# Substitutions in a minibinder against NDUFAF3

Target sequence: MYQRTRISLLQHEASPAMYIDSYNSRGFVINGNRVFGPCALLPNSMVQWNVGSHQDITEDSFSLFWMLEPRIEIVVVGTGNKIERLHPYVLQAMRKRGIAVEVQDTPNACATFNFLCHEGRVTGAALIPPPGHSSLTHVGPSAA

Starting binder, 64 residues: LPNSPYVDFKLVGSNAMIRVQDGKLYVFDDDGVREYDKRKEELYIRIKDGEIFVLNPEELRKLQ

Structure prediction before any mutation:
């Protein structure tokens, strides 16, 4: 009935660059929007990331990143409150498709993502909320 | 739609979902399902007046 996607006032301008404002144990605030749980950031959109922990990450978890235009140059992965190793198979799959992968703890991954986007890089992110406090932590400027 | 393995990615702020299956990308939204040509199209979510739009160049051209 009212299930159709509506198109109203359209602009030829791209959406604002993605920017992560803050995070907590439940998720993120990105471009002023609350996002609960793990999420993946694309150049122009956000998706729920069906990954509960770093152990759930497979090659399929990243397949969308190599399917899009413009081509994503780098994906920043936030594995939680600590940097965690990804399966080498995942890294090989991304390298095969020409996409750099930067694995960090989630607080650092947020800052790195913001920095790369500010530099004009076509950047994706795949983020798991870090455990801890429910109060939001503001993502600071990138430490160069 | 094929019966082969797939993975779904739900767009935040939209009823739309993206499925990756057999090296192809499908978009599911209120209008149904369609194959998405990643080489010529940009996934674009715009929020205006409480409405959420998923656009590709073909849909954009139809409005112009």
């Amino acid at each position: 009935m009212y299930q159709r996607t509506r198109i109203s006032l359209l602009q030829h301008e791209a959406s604002p660059a993605m920017y992560i404002d803050s995070y907590n144990s439940r998720g993120f605030v990105i471009n002023g929007n609350r996002v609960f749980g793990p999420c993946a950031l694309l150049p122009n959109s956000m998706v729920q990331w069906n990954v509960g922990s770093h152990q759930d990450i497979t090659e399929d978890s990243f397949s969308l990143f190599w399917m899009l235009e413009p081509r994503i140059e780098i994906v920043v992965v936030g594995t939680g409150n600590k940097i965690e190793r990804l399966h080498p198979y995942v890294l090989q799959a991304m390298r095969k498709r020409g996409i750099a992968v930067e694995v960090q703890d989630t607080p650092n991954a947020c800052a790195t993502f913001n920095f790369l986007c500010h530099e004009g890089r076509v950047t994706g992110a795949a983020l798991i909320p870090p455990p801890g406090h429910s109060s939001l932590t503001h993502v600071g400027p990138s430490a160069a | 739609l094929p019966n082969s393995p797939y993975v779904d990615f739900k767009l935040v702020g939209s009823n739309a979902m993206i499925r990756v299956q057999d090296g192809k990308l499908y978009v599911f939204d209120d209008d149904g399902v369609r194959e998405y040509d990643k080489r010529k199209e940009e996934l674009y979510i715009r929020i205006k007046d409480g409405e959420i739009f998923v656009l590709n160049p073909e849909e954009l051209r139809k409005l112009q």

The target is NADH dehydrogenase [ubiquinone] 1 alpha subcomplex assembly factor 3 (NDUFAF3). Its site combines strand residues (Val35, Leu42, Ser45 to Trp49), a helical face (Asp60, Ser61, Ser63, Leu64, Met67) and nearby loops (Asn50, Thr58, Leu68 to Pro70). Every structure and binding outcome here is computed, and none is measured.

Each design changes one binder residue and is compared with the best design so far, initially the starting binder.

## Design 1: K48E

Lys48, in the binder's fifth strand, has no assignable contacts because the starting binder cannot be placed reliably on the target. Introducing K48E leaves predicted affinity about the same. Placement remains uncertain after the charge reversal, and Lys48 stays.

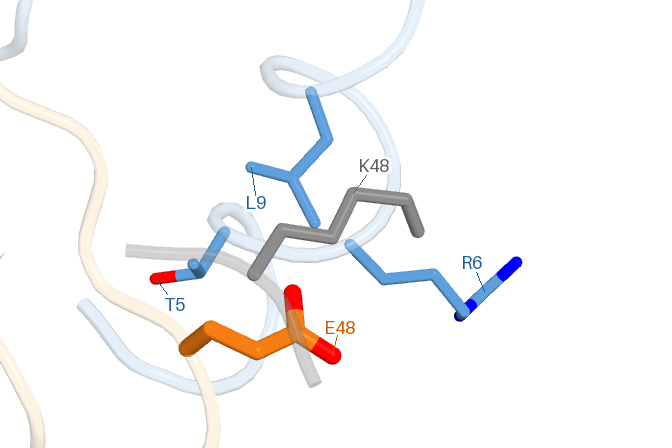
K48E near target Thr5, Arg6 and Leu9, with the old side chain gray, the new one orange and target residues blue. Only one of the repeated predictions is pictured each time, with dashes for its possible hydrogen bonds; the text follows the consensus of the predictions, so the two can differ.

## Design 2: E51D

Glu51, in the sixth strand, likewise has no known partner. Here E51D keeps predicted binding steady. The shorter acid leaves the docking unresolved and is not kept.

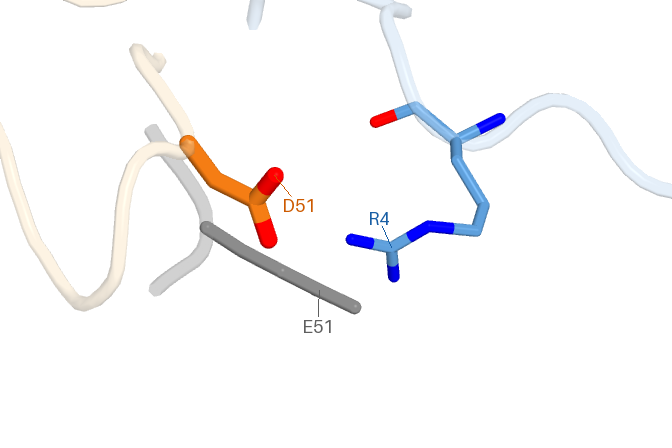
E51D near target Arg4, with the old binder overlaid on the new pose.

## Design 3: F53L

Phe53 lies in the same strand, its contacts also undefined. The outcome of F53L is no real change in predicted binding. Trading the ring for a branched chain yields no dependable pose, so Phe53 stays.

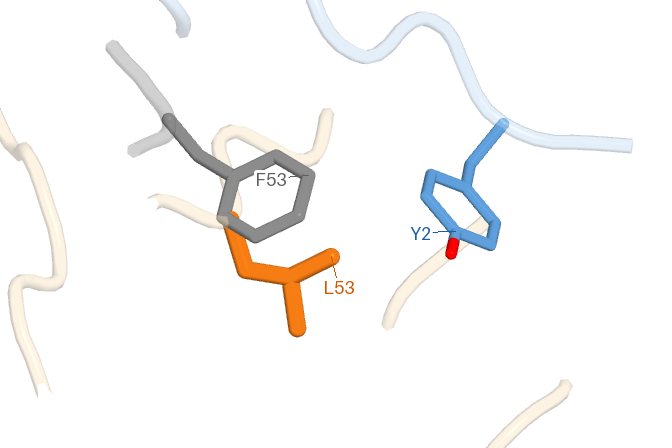
F53L near target Tyr2, with the old binder overlaid on the new pose.

## Design 4: E42P

Glu42 sits in the loop before the fifth strand, with no established contacts. Introducing E42P greatly raises predicted affinity, and this becomes the best design so far.

The binder now docks in a defined way, yet Pro42 makes no consistent contact with the target, so any effect is probably indirect. Proline restricts the backbone and may set up the following strand for pairing. Removing a negative charge could also help.

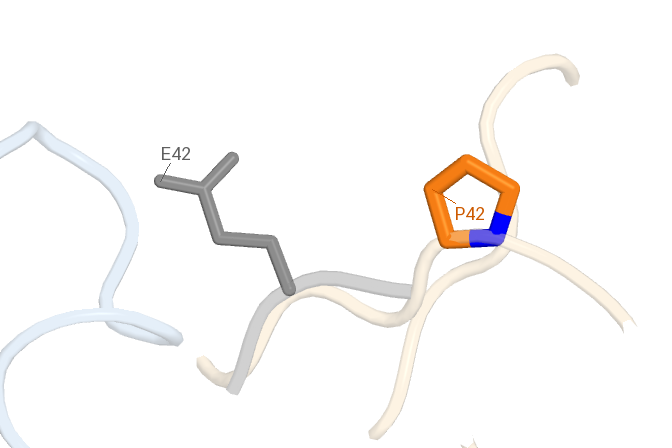
E42P, with the old binder overlaid on the new pose and no target residue close enough to draw.

## Design 5: I47Y

Binder Ile47, in the fifth strand, rests against target Ser45. Here I47Y sharply lowers predicted binding and is dropped.

Tyr47 still meets Ser45, but binder Ile45 loses target Leu64 and its backbone hydrogen bond to Met67, while binder Phe9 loses Ser61. Binder Ile18 and Val20 gain contacts on the target helix. The larger, more polar side chain seems to unsettle the neighboring contacts.

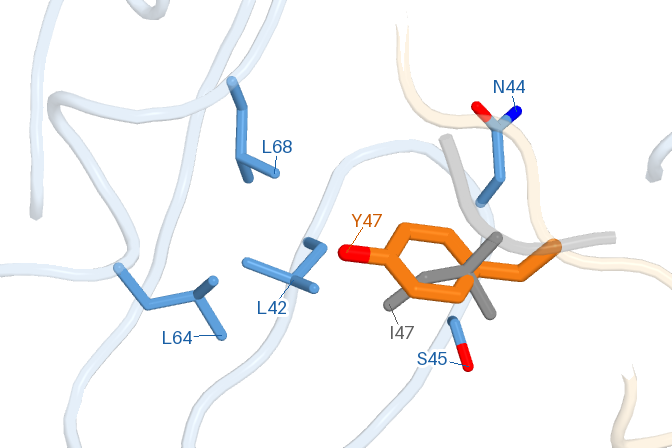
I47Y among target Leu42, Asn44, Ser45, Leu64 and Leu68.

## Design 6: V12L

Binder Val12, in a loop, touches target Val35, Met46 and Val47 and shares a backbone hydrogen bond with Met46. The outcome of V12L is essentially unchanged predicted binding.

Leu12 exchanges Val47 for Gln48 and keeps the rest, suggesting room for either aliphatic side chain. Val12 stays.

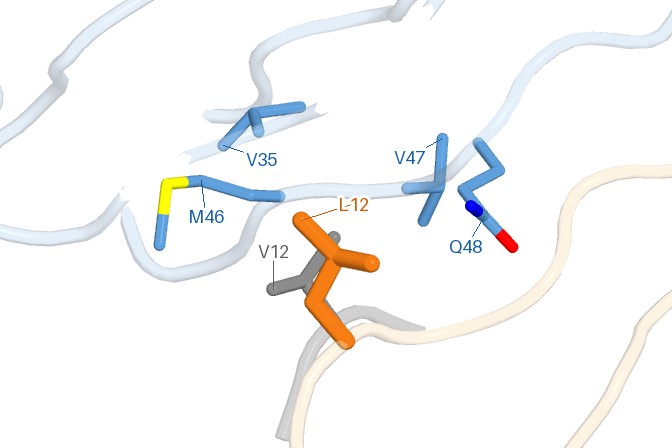
V12L beside target Val35, Met46, Val47 and Gln48.

## Design 7: L11M

Leu11, in the binder's first strand, leans on target Val47. Introducing L11M maintains predicted affinity.

Methionine, also hydrophobic, preserves that contact. A salt bridge appears between binder Lys38 and target Asp60 without evident benefit, and Leu11 stays.

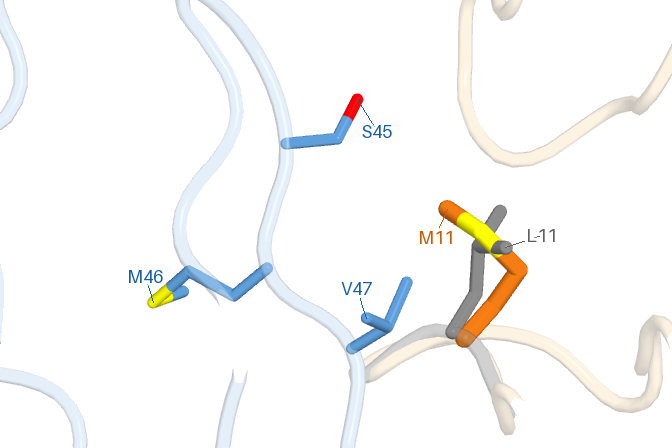
L11M beside target Ser45, Met46 and Val47.

## Design 8: K10R

Binder Lys10, also in the first strand, lies against target Gln48 and pairs with its backbone. Here K10R holds predicted binding level.

Arg10 loses the packing but keeps the backbone hydrogen bond, which probably matters more. Lys10 stays.

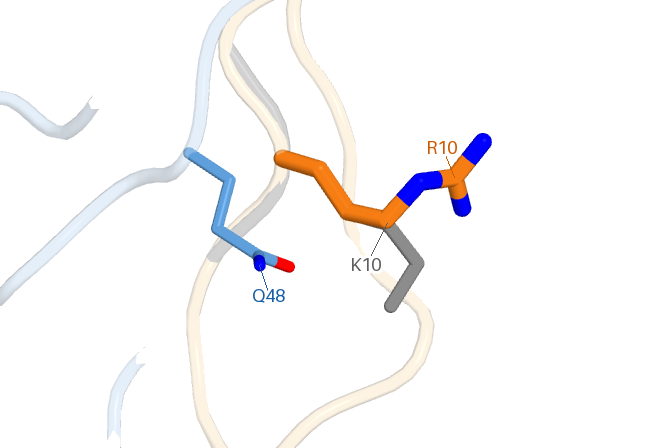
K10R beside target Gln48.

## Design 9: I45F

Binder Ile45, in the fifth strand, nestles against target Leu64, Met67 and Leu68 and forms backbone hydrogen bonds with Met67 and Glu69. The outcome of I45F is a large loss of predicted binding, and Ile45 stays.

The binder shifts, leaving Phe45 against target Leu42, Ser45 and Leu68 without those backbone bonds. Binder Arg46 and Leu60 lose target Glu69, and binder Phe9 loses Ser61. As in Design 5, binder Ile18 and Val20 meet the helix. The ring probably cannot fit where isoleucine does while the backbones remain paired.

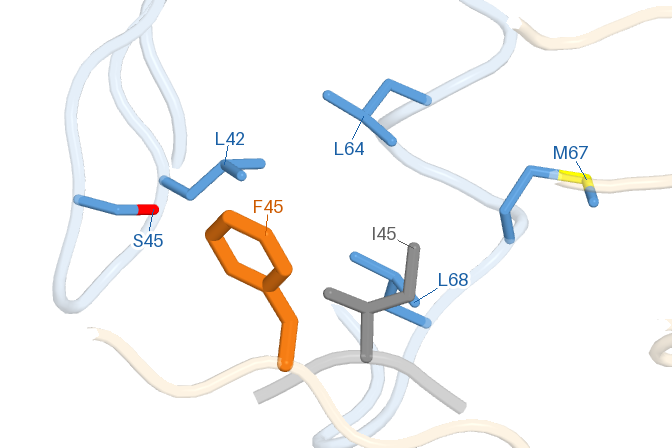
I45F among target Leu42, Ser45, Leu64, Met67 and Leu68.

## Design 10: Y44F

Tyr44, in the binder's fifth strand, lies against target Glu69. Introducing Y44F leaves predicted affinity much as it was.

Phe44 only grazes Met67 and Glu69, so the hydroxyl and the closer contact appear to add little. Tyr44 stays.

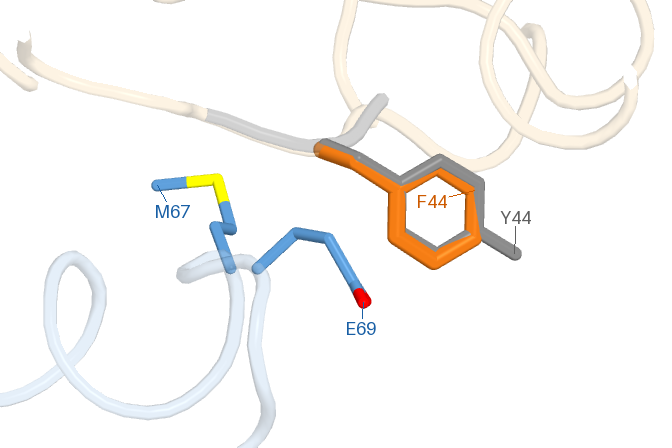
Y44F near target Met67 and Glu69.

## Design 11: K38L

Lys38, in a binder loop, contacts target Met67. Here K38L raises predicted binding, and the binder with E42P and K38L becomes the best design so far.

Leu38 merely brushes Met67. Binder Leu11 loses target Val47, and binder Ile45 loses Leu68, so the contacts do not explain the gain. An uncharged side chain may be easier to accommodate beside the hydrophobic methionine.

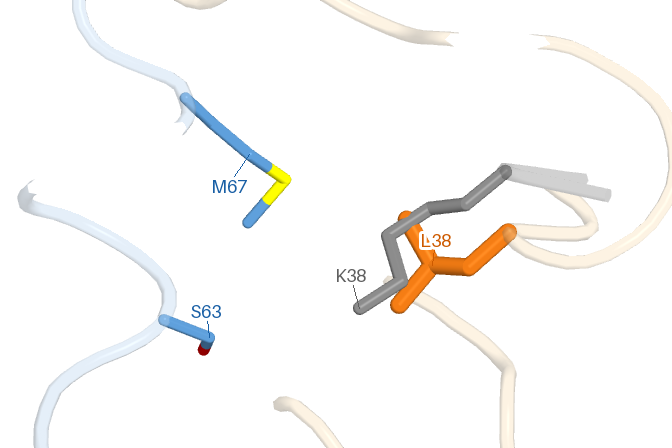
K38L near target Ser63 and Met67.

## Design 12: I47Y with Leu38 present

Binder Ile47 now only skims target Leu42 and Ser45. The outcome of I47Y in this background is a steep loss of predicted binding, and it is again dropped.

Tyr47 presses against target Leu42, Ser45 and Leu68, so more contact does not mean a better fit. Its bulk or hydroxyl may be poorly suited to this largely nonpolar spot.

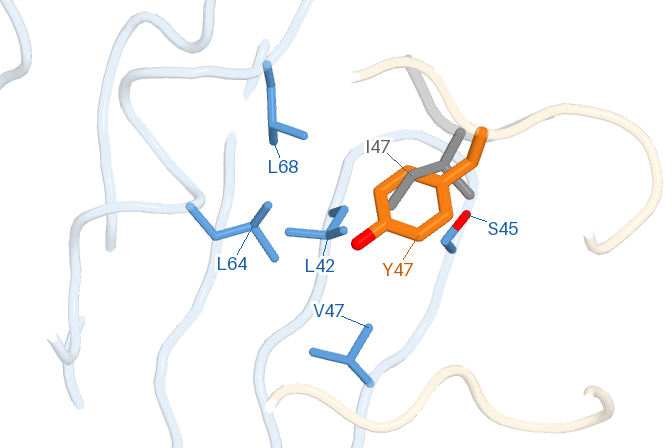
I47Y among target Leu42, Ser45, Val47, Leu64 and Leu68.

## Design 13: L63N

Leu63, in the binder's helix, has no persistent contact with the target. Introducing L63N makes little difference to predicted affinity.

Asn63 is equally detached, which likely explains why a polar residue is tolerated. Leu63 stays.

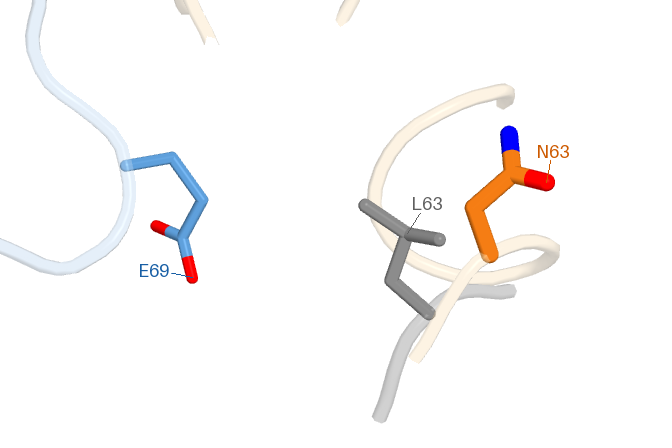
L63N near target Glu69.

## Design 14: V7N

Binder Val7, in the first strand, sits against target Asp60 and Ser61. Here V7N lowers predicted binding and is not kept.

Asn7 still touches Asp60 and hydrogen bonds to Ser61. However, binder Asp8 loses its backbone hydrogen bond to target Asn50, and binder Leu25 loses Met67. Valine favors strand geometry more than asparagine does and may hold this segment in place better.

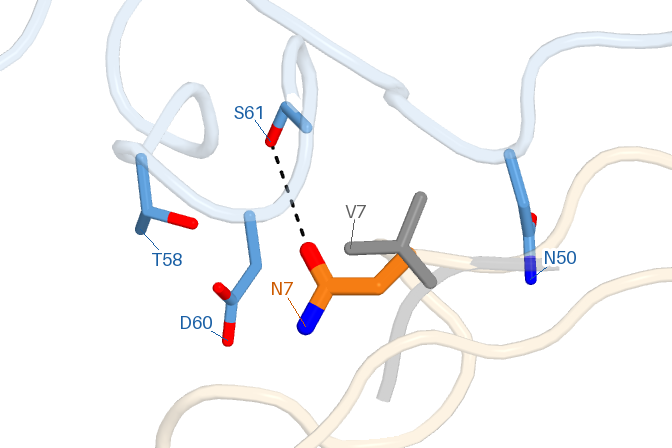
V7N among target Asn50, Thr58, Asp60 and Ser61.

## Design 15: I47T

This substitution returns to binder Ile47 and its light contact with target Leu42 and Ser45. The outcome of I47T is a loss of predicted binding, and Ile47 stays.

Thr47 hydrogen bonds to Ser45. Binder Leu11 regains target Val47, and binder Arg34 and Glu51 reach target Gln3 and Arg6, but binder Phe9 loses Ser61. Threonine is smaller than isoleucine, so size alone cannot explain this position's sensitivity, and polarity may matter too.

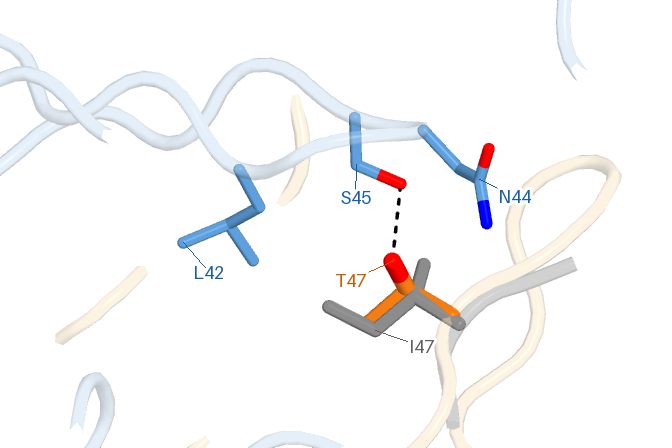
I47T near target Leu42, Asn44 and Ser45, with the old binder overlaid on the new pose.

## Design 16: I47K

Again the starting point is binder Ile47, just reaching target Leu42 and Ser45. Introducing I47K greatly lowers predicted affinity, and it is dropped.

Lys47 lies against Ser45 without forming a salt bridge. Binder Leu11 regains target Val47, while binder Leu25 loses Met67. Every replacement tried here adds a polar group, and the longer ones fare worst, suggesting a need for a compact hydrophobic residue. Isoleucine may also support the binder's own fold.

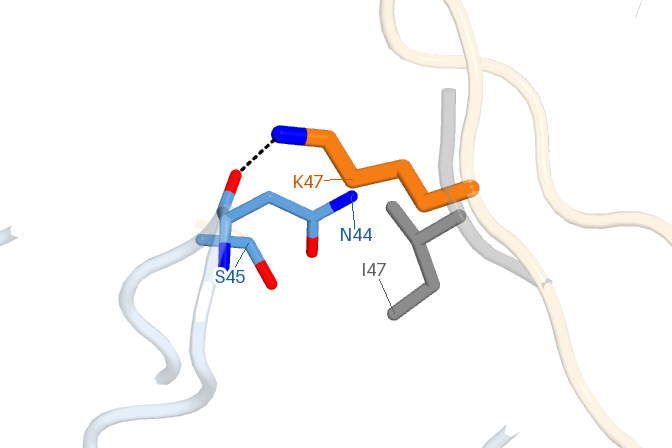
I47K near target Asn44 and Ser45, with the old binder overlaid on the new pose.

## The final design

The best overall is Design 11, carrying E42P and K38L: LPNSPYVDFKLVGSNAMIRVQDGKLYVFDDDGVREYDLRKEPLYIRIKDGEIFVLNPEELRKLQ

It has a confidently modelled interface and is predicted to bind far better than the starting binder.

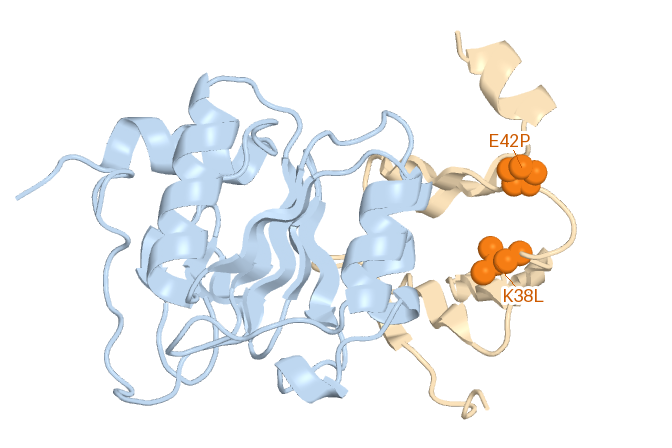
The final complex, with the target pale blue, the binder pale orange and the substituted side chains as orange spheres.

## What this target wants from a binder

The predictions favor backbone pairing in two places. Binder Lys10 and Val12 bond to target Gln48 and Met46, with binder Tyr6 and Asp8 adding bonds to Asn50. Binder Ile45 bonds to target Met67 and Glu69.

Mostly hydrophobic binder side chains fill in around these bonds. Phe9, never varied, contacts target Val47, Trp49, Ser61 and Leu64, and Ile45 covers Leu64 and Met67. Val7, Val20 and Leu25 meet the target helix, while Tyr44 and Leu60 flank Glu69.

On the binder, the models favor valine at 7, isoleucine at 45 and 47, proline at 42 and leucine at 38, although the last two make little or no contact. Conservative changes at 10, 11, 12 and 44 are tolerated, as is asparagine at 63. The predictions argue against an aromatic ring at 45 and against polar or charged replacements at 47 or asparagine at 7, even where these add a hydrogen bond.